# Mutations in a minibinder against an Aphanomyces C2 NT-type domain protein

A tyrosine stood out from a strand of the target, a C2 NT-type domain-containing protein from Aphanomyces, offering a ring to pack against and a hydroxyl for hydrogen bonding. The rest of the site comprised a phenylalanine and a leucine, a polar loop, and several basic side chains. All structures and outcomes here were computed, with effects on binding inferred from modelled complexes rather than measured.

The target sequence, possibly a single domain of the protein: MWRKADSAVVFDVHVTVHACSNIPHSHGRVFGVWKFTGRRGLSSMERVGKDHNVVWAPPWRISLPSIEFPLTNQVMASQSVRFSIRQEKNNSTNGYTRLGVVVVDLAEYVGGEETSRRFLLDKSRVNCTLHMTIASTQRQGDVLFKRRESNQAPLVSSQCSLWSHDEISRSSRTSSDETVVEETPTTT

The starting minibinder, 68 residues long: MDRAWVINVIDMGDYFLLWTITEEEDIYHARIARKDQKYRVKDEVLIEPDPKPGSKEILKVELLRPAQ

Backbone model:
């Protein structure tokens, strides 16, 4: 019986969340939560500006080391990260409401150039968007693979705009307080 | 009990108001006596939500893993 070469590729993935834009109400603060396979983390809580935007300072960095993408017919299996964005109701004592959700299939982005885009939040009444940069480094596996095709490429993201993104993210906010990538330990 | 993170801790004077988010992304809150306040944002906790339909209150909270 012949043993084939490994039929998976492995990447380290880094996601940097810069801003959330076009938020309907300019009050209170916003935070995000990400989930990937039993891993999860929280952003810092950031105030919504009078311009209806929130900017994470420092940028919300998410590190996903050693993500395995099994191959089927040279195509990577999906590996999706879910981002849920929440806003304070009026103030922090009244609770929180959901602004929206972004699901990112990492298989659409790994193995290529660093991508900076605005992602439309699902269940938003307006065009509320999450501005993120996705970078990857291949750690294992053959170079013979195909990324998944994007199901919803935003028409606007190519114009955004690394200039605006670069100015914001380069000039001020490089430290990360969102580095939790491990499962919860079992002890109390 | 459900796993959750602390998303905010608010000093109300007489007590602290603790906000948490579960793995299912449900948000629950608790009133914490000042003498018992040890929770910080991003702490992992175990919570026992009030089973009453529609309630968003926590009956019990235990620290599972402190934030780094």
């Amino acid at each position: 019986m012949w043993r084939k070469a490994d039929s998976a590729v492995v990447f380290d993935v880094h996601v940097t969340v810069h801003a959330c834009s076009n938020i309907p109400h300019s009050h209170g603060r916003v935070f995000g939560v990400w989930k990937f396979t039993g891993r999860r983390g929280l952003s810092s809580m950031e105030r919504v500006g009078k311009d209806h935007n929130v900017v994470w300072a420092p940028p919300w960095r998410i590190s996903l080391p050693s993500i395995e993408f099994p191959l089927t017919n040279q195509v990577m299996a999906s590996q999706s990260v879910r981002f849920s964005i929440r806003q304070e109701k009026n103030n922090s004592t009244n609770g929180y409401t959901r602004l929206g959700v972004v699901v990112v299939d990492l298989a659409e982005y790994v193995g290529g150039e660093e991508t900076s885009r605005r992602f439309l939040l699902d269940k938003s009444r307006v065009n509320c968007t999450l501005h993120m940069t996705i970078a990857s480094t291949q750690r294992q596996g053959d170079v013979l693979f195909k990324r998944r095709e994007s199901n919803q490429a935003p028409l606007v993201s190519s114009q955004c705009s690394l200039w605006s993104h670069d100015e914001i993210s380069r000039s001020s906010r490089t430290s990360s307080d969102e580095t939790v990538v491990e499962e919860t330990p079992t002890t109390t | 009990m459900d796993r959750a993170w602390v998303i905010n801790v608010i000093d109300m004077g007489d007590y602290f108001l603790l906000w948490t988010i579960t793995e299912e992304e449900d948000i629950y809150h608790a009133r914490i006596a000042r003498k018992d306040q040890k929770y910080r944002v991003k702490d992992e906790v175990l919570i026992e939500p009030d089973p009453k339909p529609g309630s968003k209150e926590i009956l019990k909270v235990e620290l599972l893993r402190p934030a780094q």

In the starting model, the binder met the target mostly through its strands. Binder Trp5, Ile7, Ile21 and Ile27 covered the hydrophobic surface formed by target Phe31, Leu42 and Tyr96. Binder Trp19 lay along the target loop from Ser92 to Gly95, and binder Glu25 faced target Arg82 and Arg86.

1. The first design combined Lys42Gly and Arg65Lys. Binder Lys42, on the fourth strand, had rested against target Leu42, while Arg65, on the fifth, had no consistent partner on the target. The pair was expected to reduce affinity, and the binder could no longer be placed reliably. Glycine removes side-chain packing and tends to loosen a strand, which made it the likelier cause, although the mutations were not tested apart.

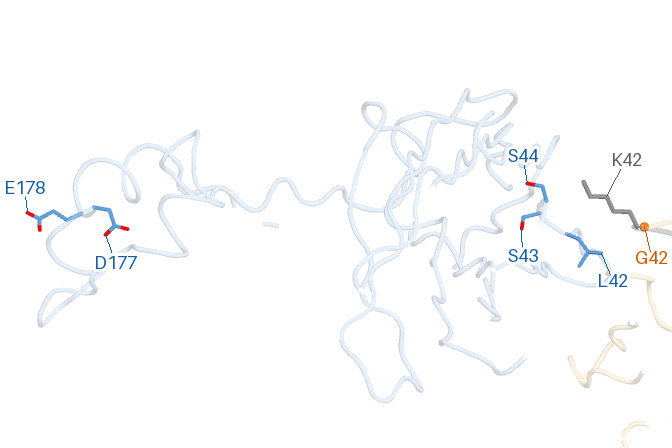
Lys42Gly near target Leu42, Ser43 and Ser44, with the old side chain in gray, the new one in orange and target residues in blue. In every panel, a dashed line is a polar contact in that particular model; a bond that most other predictions lack is treated as absent in the text.

2. Lys42Met replaced the same lysine, beside target Leu42, with an uncharged chain of similar length. Predicted affinity was essentially unchanged, so the starting design was kept. Methionine still met target Leu42, but the binder shifted: its Glu25 gained packing against target Arg82, and its Trp5 came away from target Leu42. The lysine's charge therefore seemed dispensable.

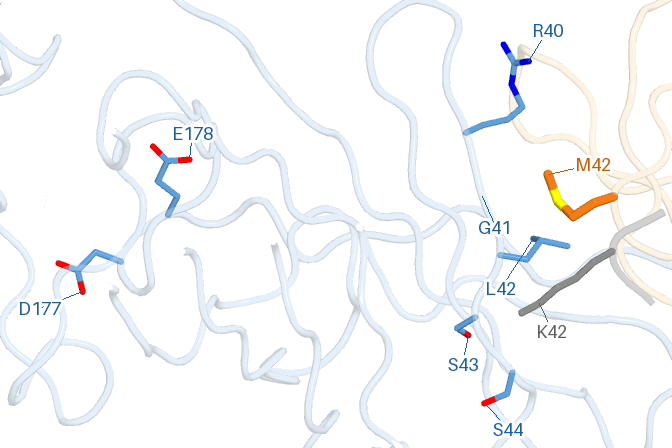
Lys42Met alongside the target stretch from Arg40 to Ser44.

3. Leu17Met and Lys42Arg came together, changing a second-strand leucine that touched target Thr93 and the lysine next to target Leu42. This design was expected to bind more weakly than the start. Its model gave no dependable binding position. A more flexible methionine or a broader guanidinium group might have fitted poorly, but their effects could not be separated.

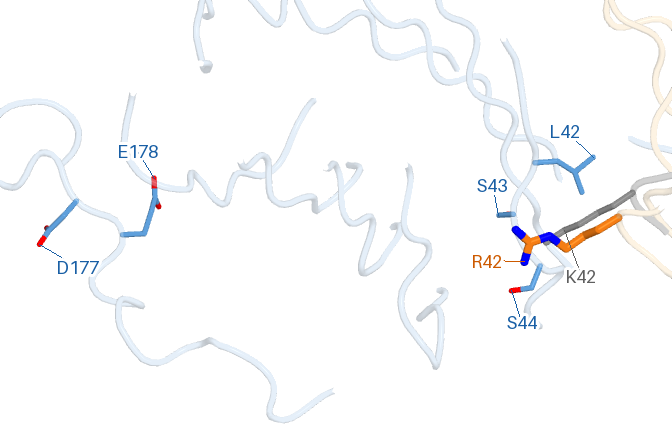
Lys42Arg with target Leu42, Ser43, Ser44, Asp177 and Glu178.

4. Glu44Asp shortened an acidic side chain on the binder's fourth strand that made no lasting contact with the target. It was expected to leave affinity about where it was, and it was not carried forward. Aspartate found no steady partner either, so keeping the charge while removing a methylene probably altered little that the target could sense.

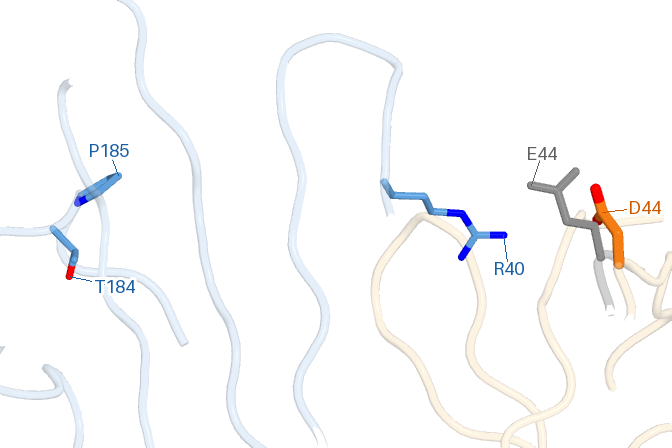
Glu44Asp with target Arg40, Thr184 and Pro185.

5. The next design paired Trp19Gln with Leu63Gln. Binder Trp19, on the second strand, had hydrogen-bonded to the backbone of target Ser92 and lain against target Asn94, Gly95 and Tyr96, whereas binder Leu63 had no regular target contact. A large reduction in affinity was predicted, and no well-defined complex emerged. Glutamine can donate a hydrogen bond but cannot replace the broad face of an indole. That loss was the probable cause, though the second glutamine may have contributed.

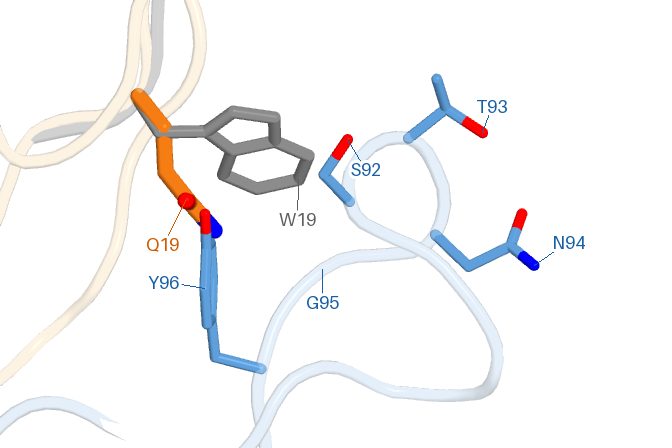
Trp19Gln, overlaid on the earlier design's pose, with target residues Ser92 to Tyr96.

6. Ile21Tyr and Leu64His altered a second-strand isoleucine that sat against target Phe31 and a fifth-strand leucine with no steady role at the interface. Together they were expected to reduce affinity sharply. The binder's placement became uncertain, leaving no new contacts to interpret. Tyrosine may have been too large or too polar for the space beside target Phe31, but an effect of the histidine could not be excluded.

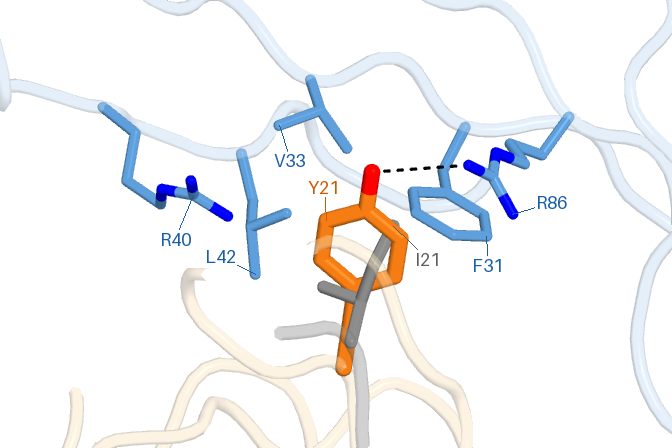
Ile21Tyr among target Phe31, Val33, Arg40, Leu42 and Arg86.

7. Leu63His, made alone, put a polar ring at a fifth-strand position that had not engaged the target. The expected effect on affinity was neutral, and the start remained the best design so far. Histidine also stayed out of the interface. This tolerance of a polar residue strengthened the suspicion that Trp19Gln had done the damage in design 5.

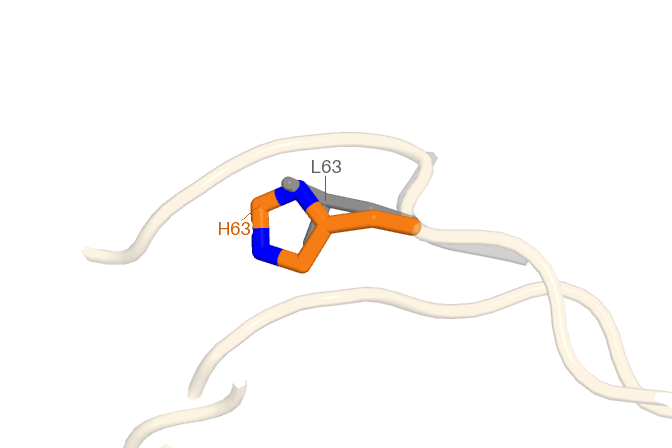
Leu63His on the binder, with no target residue near enough to be drawn.

8. Trp5Leu was combined with Leu64Tyr. On the binder's first strand, Trp5 had covered target Arg40, Gly41 and Leu42, while binder Leu64 had no persistent target contact. The combination was expected to enhance affinity greatly, and it became the best design so far, with both mutations carried forward. Leu5 touched the same target residues as the tryptophan, and Tyr64 made no steady contact. A compact aliphatic group may have settled more easily against this target strand, or tyrosine may have supported the binder's own sheet. The contacts did not decide between these readings.

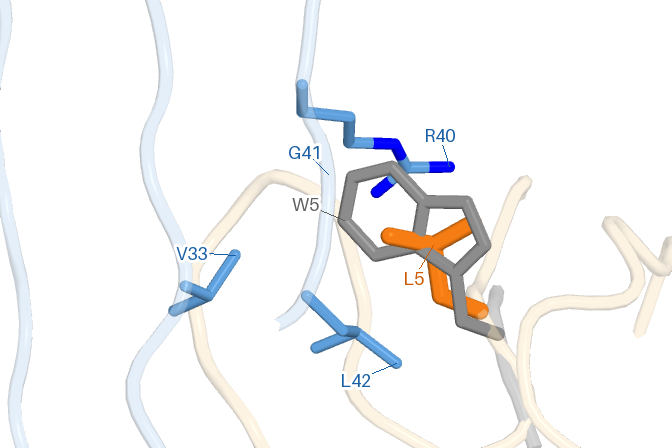
Trp5Leu beside target Val33, Arg40, Gly41 and Leu42.

9. On that new background, Met12Trp enlarged a binder loop residue that leaned on target Thr93. Predicted affinity fell. The tryptophan still reached only target Thr93, which suggested that this small polar residue offered little extra surface to a rigid indole and was better matched by a flexible methionine.

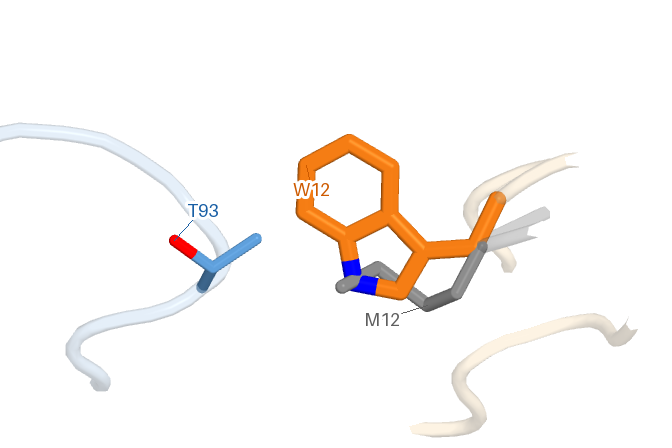
Met12Trp next to target Thr93.

10. Glu25Arg reversed a charge on the binder's third strand. In the best design so far, Glu25 formed salt bridges with target Arg82, Arg86 and Arg98, packed against Arg82, and made a hydrogen bond to target Ser84 and a backbone one to Arg86. The mutation was expected to reduce affinity severely, and the model no longer settled on a binding mode. Most likely, placing an arginine among arginines had turned attraction into repulsion while removing the carboxylate that accepted their hydrogen bonds.

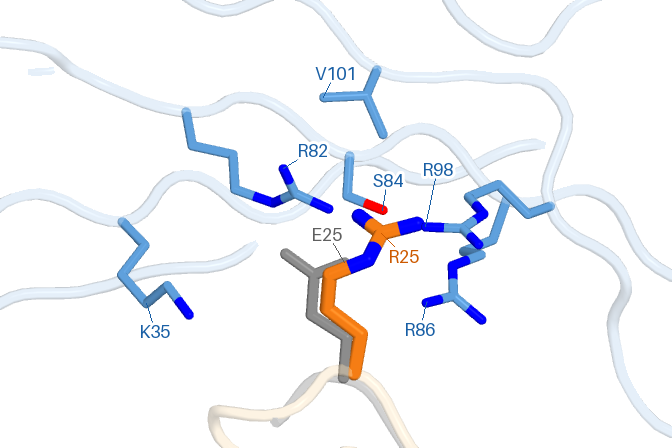
Glu25Arg, superimposed on the earlier design's pose, with target Lys35, Arg82, Ser84, Arg86 and Arg98.

11. Ala4Tyr and Asn8Ser both lay on the binder's first strand, where Ala4 had grazed target Arg40 and Asn8 had hydrogen-bonded to target Tyr96. Weaker binding was predicted for the pair. Tyr4 hardly engaged target Arg40 despite its size, Ser8 kept the hydrogen bond, and binder Glu23 lost its packing against that arginine. The bulky ring may have disturbed the arginine, or the shorter serine may have bonded with poorer geometry, but neither mutation was isolated.

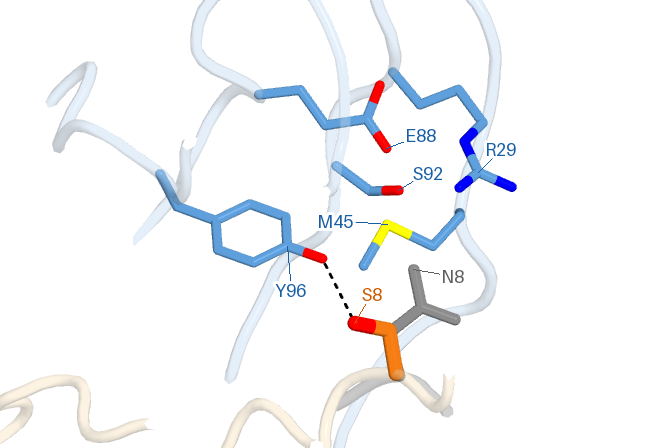
Asn8Ser with target Arg29, Met45, Glu88, Ser92 and Tyr96.

12. Ile7Leu moved the branch point of a first-strand side chain that, in the best design so far, packed against target Phe31. It was expected to reduce affinity by a wide margin. Yet leucine touched target Leu42 and Tyr96 as well as Phe31, so the contacts did not explain the result. Its shape, or its weaker preference for strands, may have mattered more than which neighbours it reached.

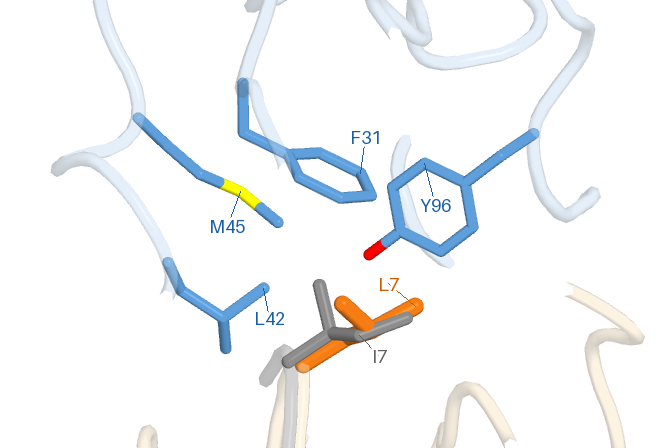
Ile7Leu among target Phe31, Leu42, Met45 and Tyr96.

13. Ile7Phe exchanged the same isoleucine, against target Phe31, for an aromatic ring. This mutation was expected to enhance affinity and was kept in the new best design so far. Phe7 contacted target Phe31, Leu42 and Tyr96, while binder Leu5, Trp19 and Lys42 lost their packing with target Gly41, Asn94 and Leu42, respectively. Leucine had reached the same partners, so the gain probably reflected quality of fit, with a flat ring suiting the target's aromatic side chains and sitting comfortably in a strand.

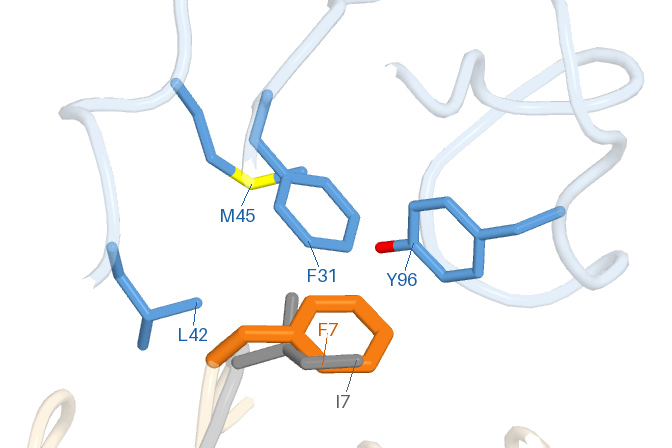
Ile7Phe among target Phe31, Leu42, Met45 and Tyr96.

14. Ala4Gln lengthened the small binder residue that only brushed target Arg40. The design was expected to lose affinity. Glutamine remained at the fringe of the arginine, and although binder Phe7 picked up target Met45, nothing in the contacts accounted for the decline. Taken with design 11, the result hinted that a larger side chain at position 4 carried a cost without finding a useful partner.

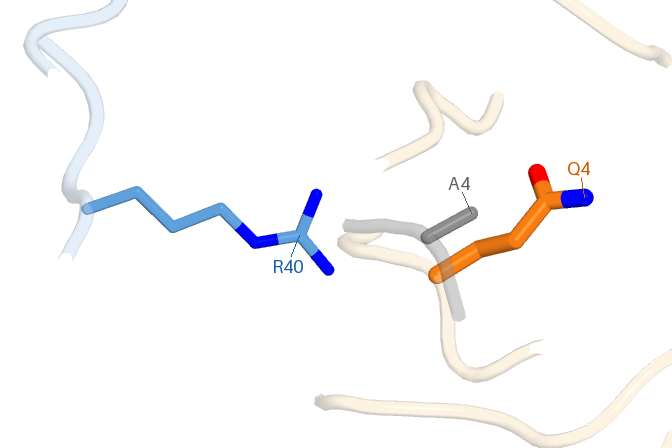
Ala4Gln near target Arg40.

15. Ile21Leu was paired with Glu44Lys. By this stage, binder Ile21 made only glancing contact with target Val33, Arg40, Leu42 and Arg86, and binder Glu44 had formed a salt bridge with target Arg40. A steep drop in affinity was predicted, with no trustworthy arrangement of the complex. Lysine could have repelled the arginine, and leucine could have fitted the strand less well than a beta-branched residue. Both designs that replaced Ile21 fared very poorly, but each carried another mutation.

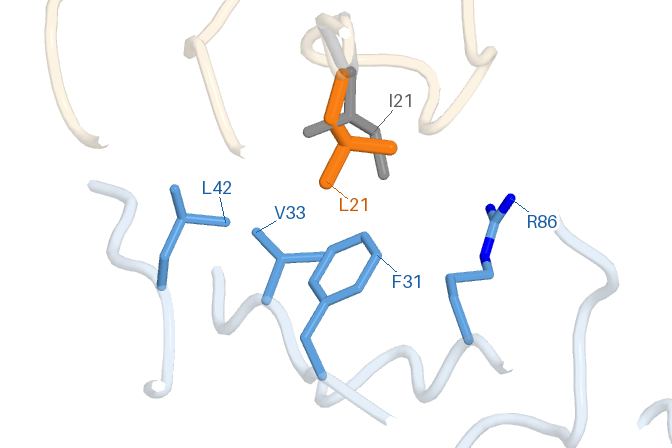
Ile21Leu, placed on the earlier design's pose, with target Phe31, Val33, Leu42 and Arg86.

16. Ile10Val trimmed one carbon from a first-strand residue resting on target Ser92. The change was expected to enhance affinity, and it was retained. Valine preserved that contact, perhaps fitting the target loop more easily while keeping the beta branching that suits a strand, though the contacts offered no clear explanation. The salt bridge between binder Glu44 and target Arg40 disappeared, suggesting that it was not essential.

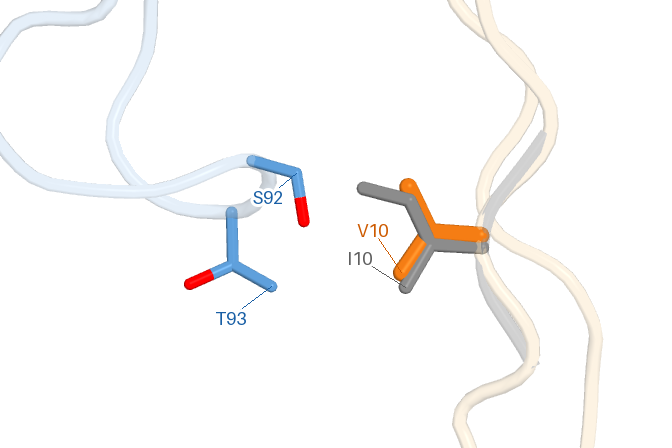
Ile10Val beside target Ser92 and Thr93.

Design 16 was the best overall, carrying Trp5Leu, Ile7Phe, Ile10Val and Leu64Tyr. It was expected to bind far more tightly than the start, and its interface was modelled with confidence.

Its sequence: MDRALVFNVVDMGDYFLLWTITEEEDIYHARIARKDQKYRVKDEVLIEPDPKPGSKEILKVELYRPAQ

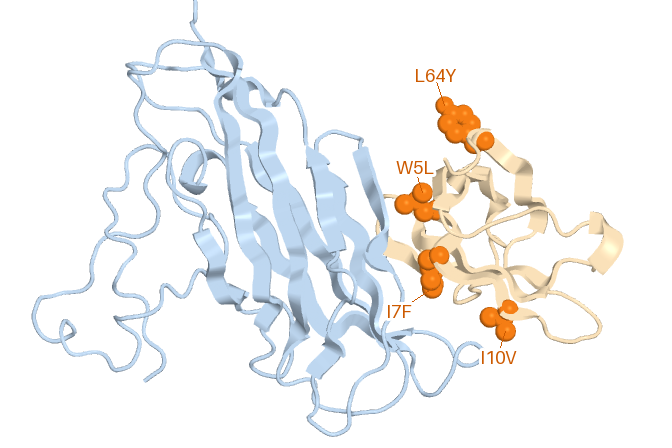
The whole final complex, with the target in pale blue, the binder in pale orange and the side chains that differ from the start as orange spheres.

Against the target's hydrophobic surface, the predictions favored phenylalanine at binder position 7, meeting target Phe31, Leu42 and Tyr96. Binder Ile27 also packed against that tyrosine, and binder Asn8 hydrogen-bonded to it. Leucine at position 5 covered target Arg40 and Leu42, although its benefit was seen only together with binder Tyr64. Along the target loop at Ser92 and Thr93, the favored binder residues were tryptophan at 19, supplying both a broad face and a hydrogen bond, and the more modest Val10, Met12 and Leu17.

On the basic side of the site, the predictions favored an acidic residue at binder position 25, where glutamate engaged target Arg82, Ser84 and Arg86. Backbone hydrogen bonds also joined binder Ile21 and Thr22 to target Arg40, and binder Glu23 to target Lys35. The clearest things to avoid in the binder were a positive charge at 25, leucine at 7, tryptophan at 12 and glutamine at 4. With less certainty, because the mutations came in pairs, the predictions also argued against replacing Trp19 or Ile21, and against glycine or arginine at 42 and lysine at 44.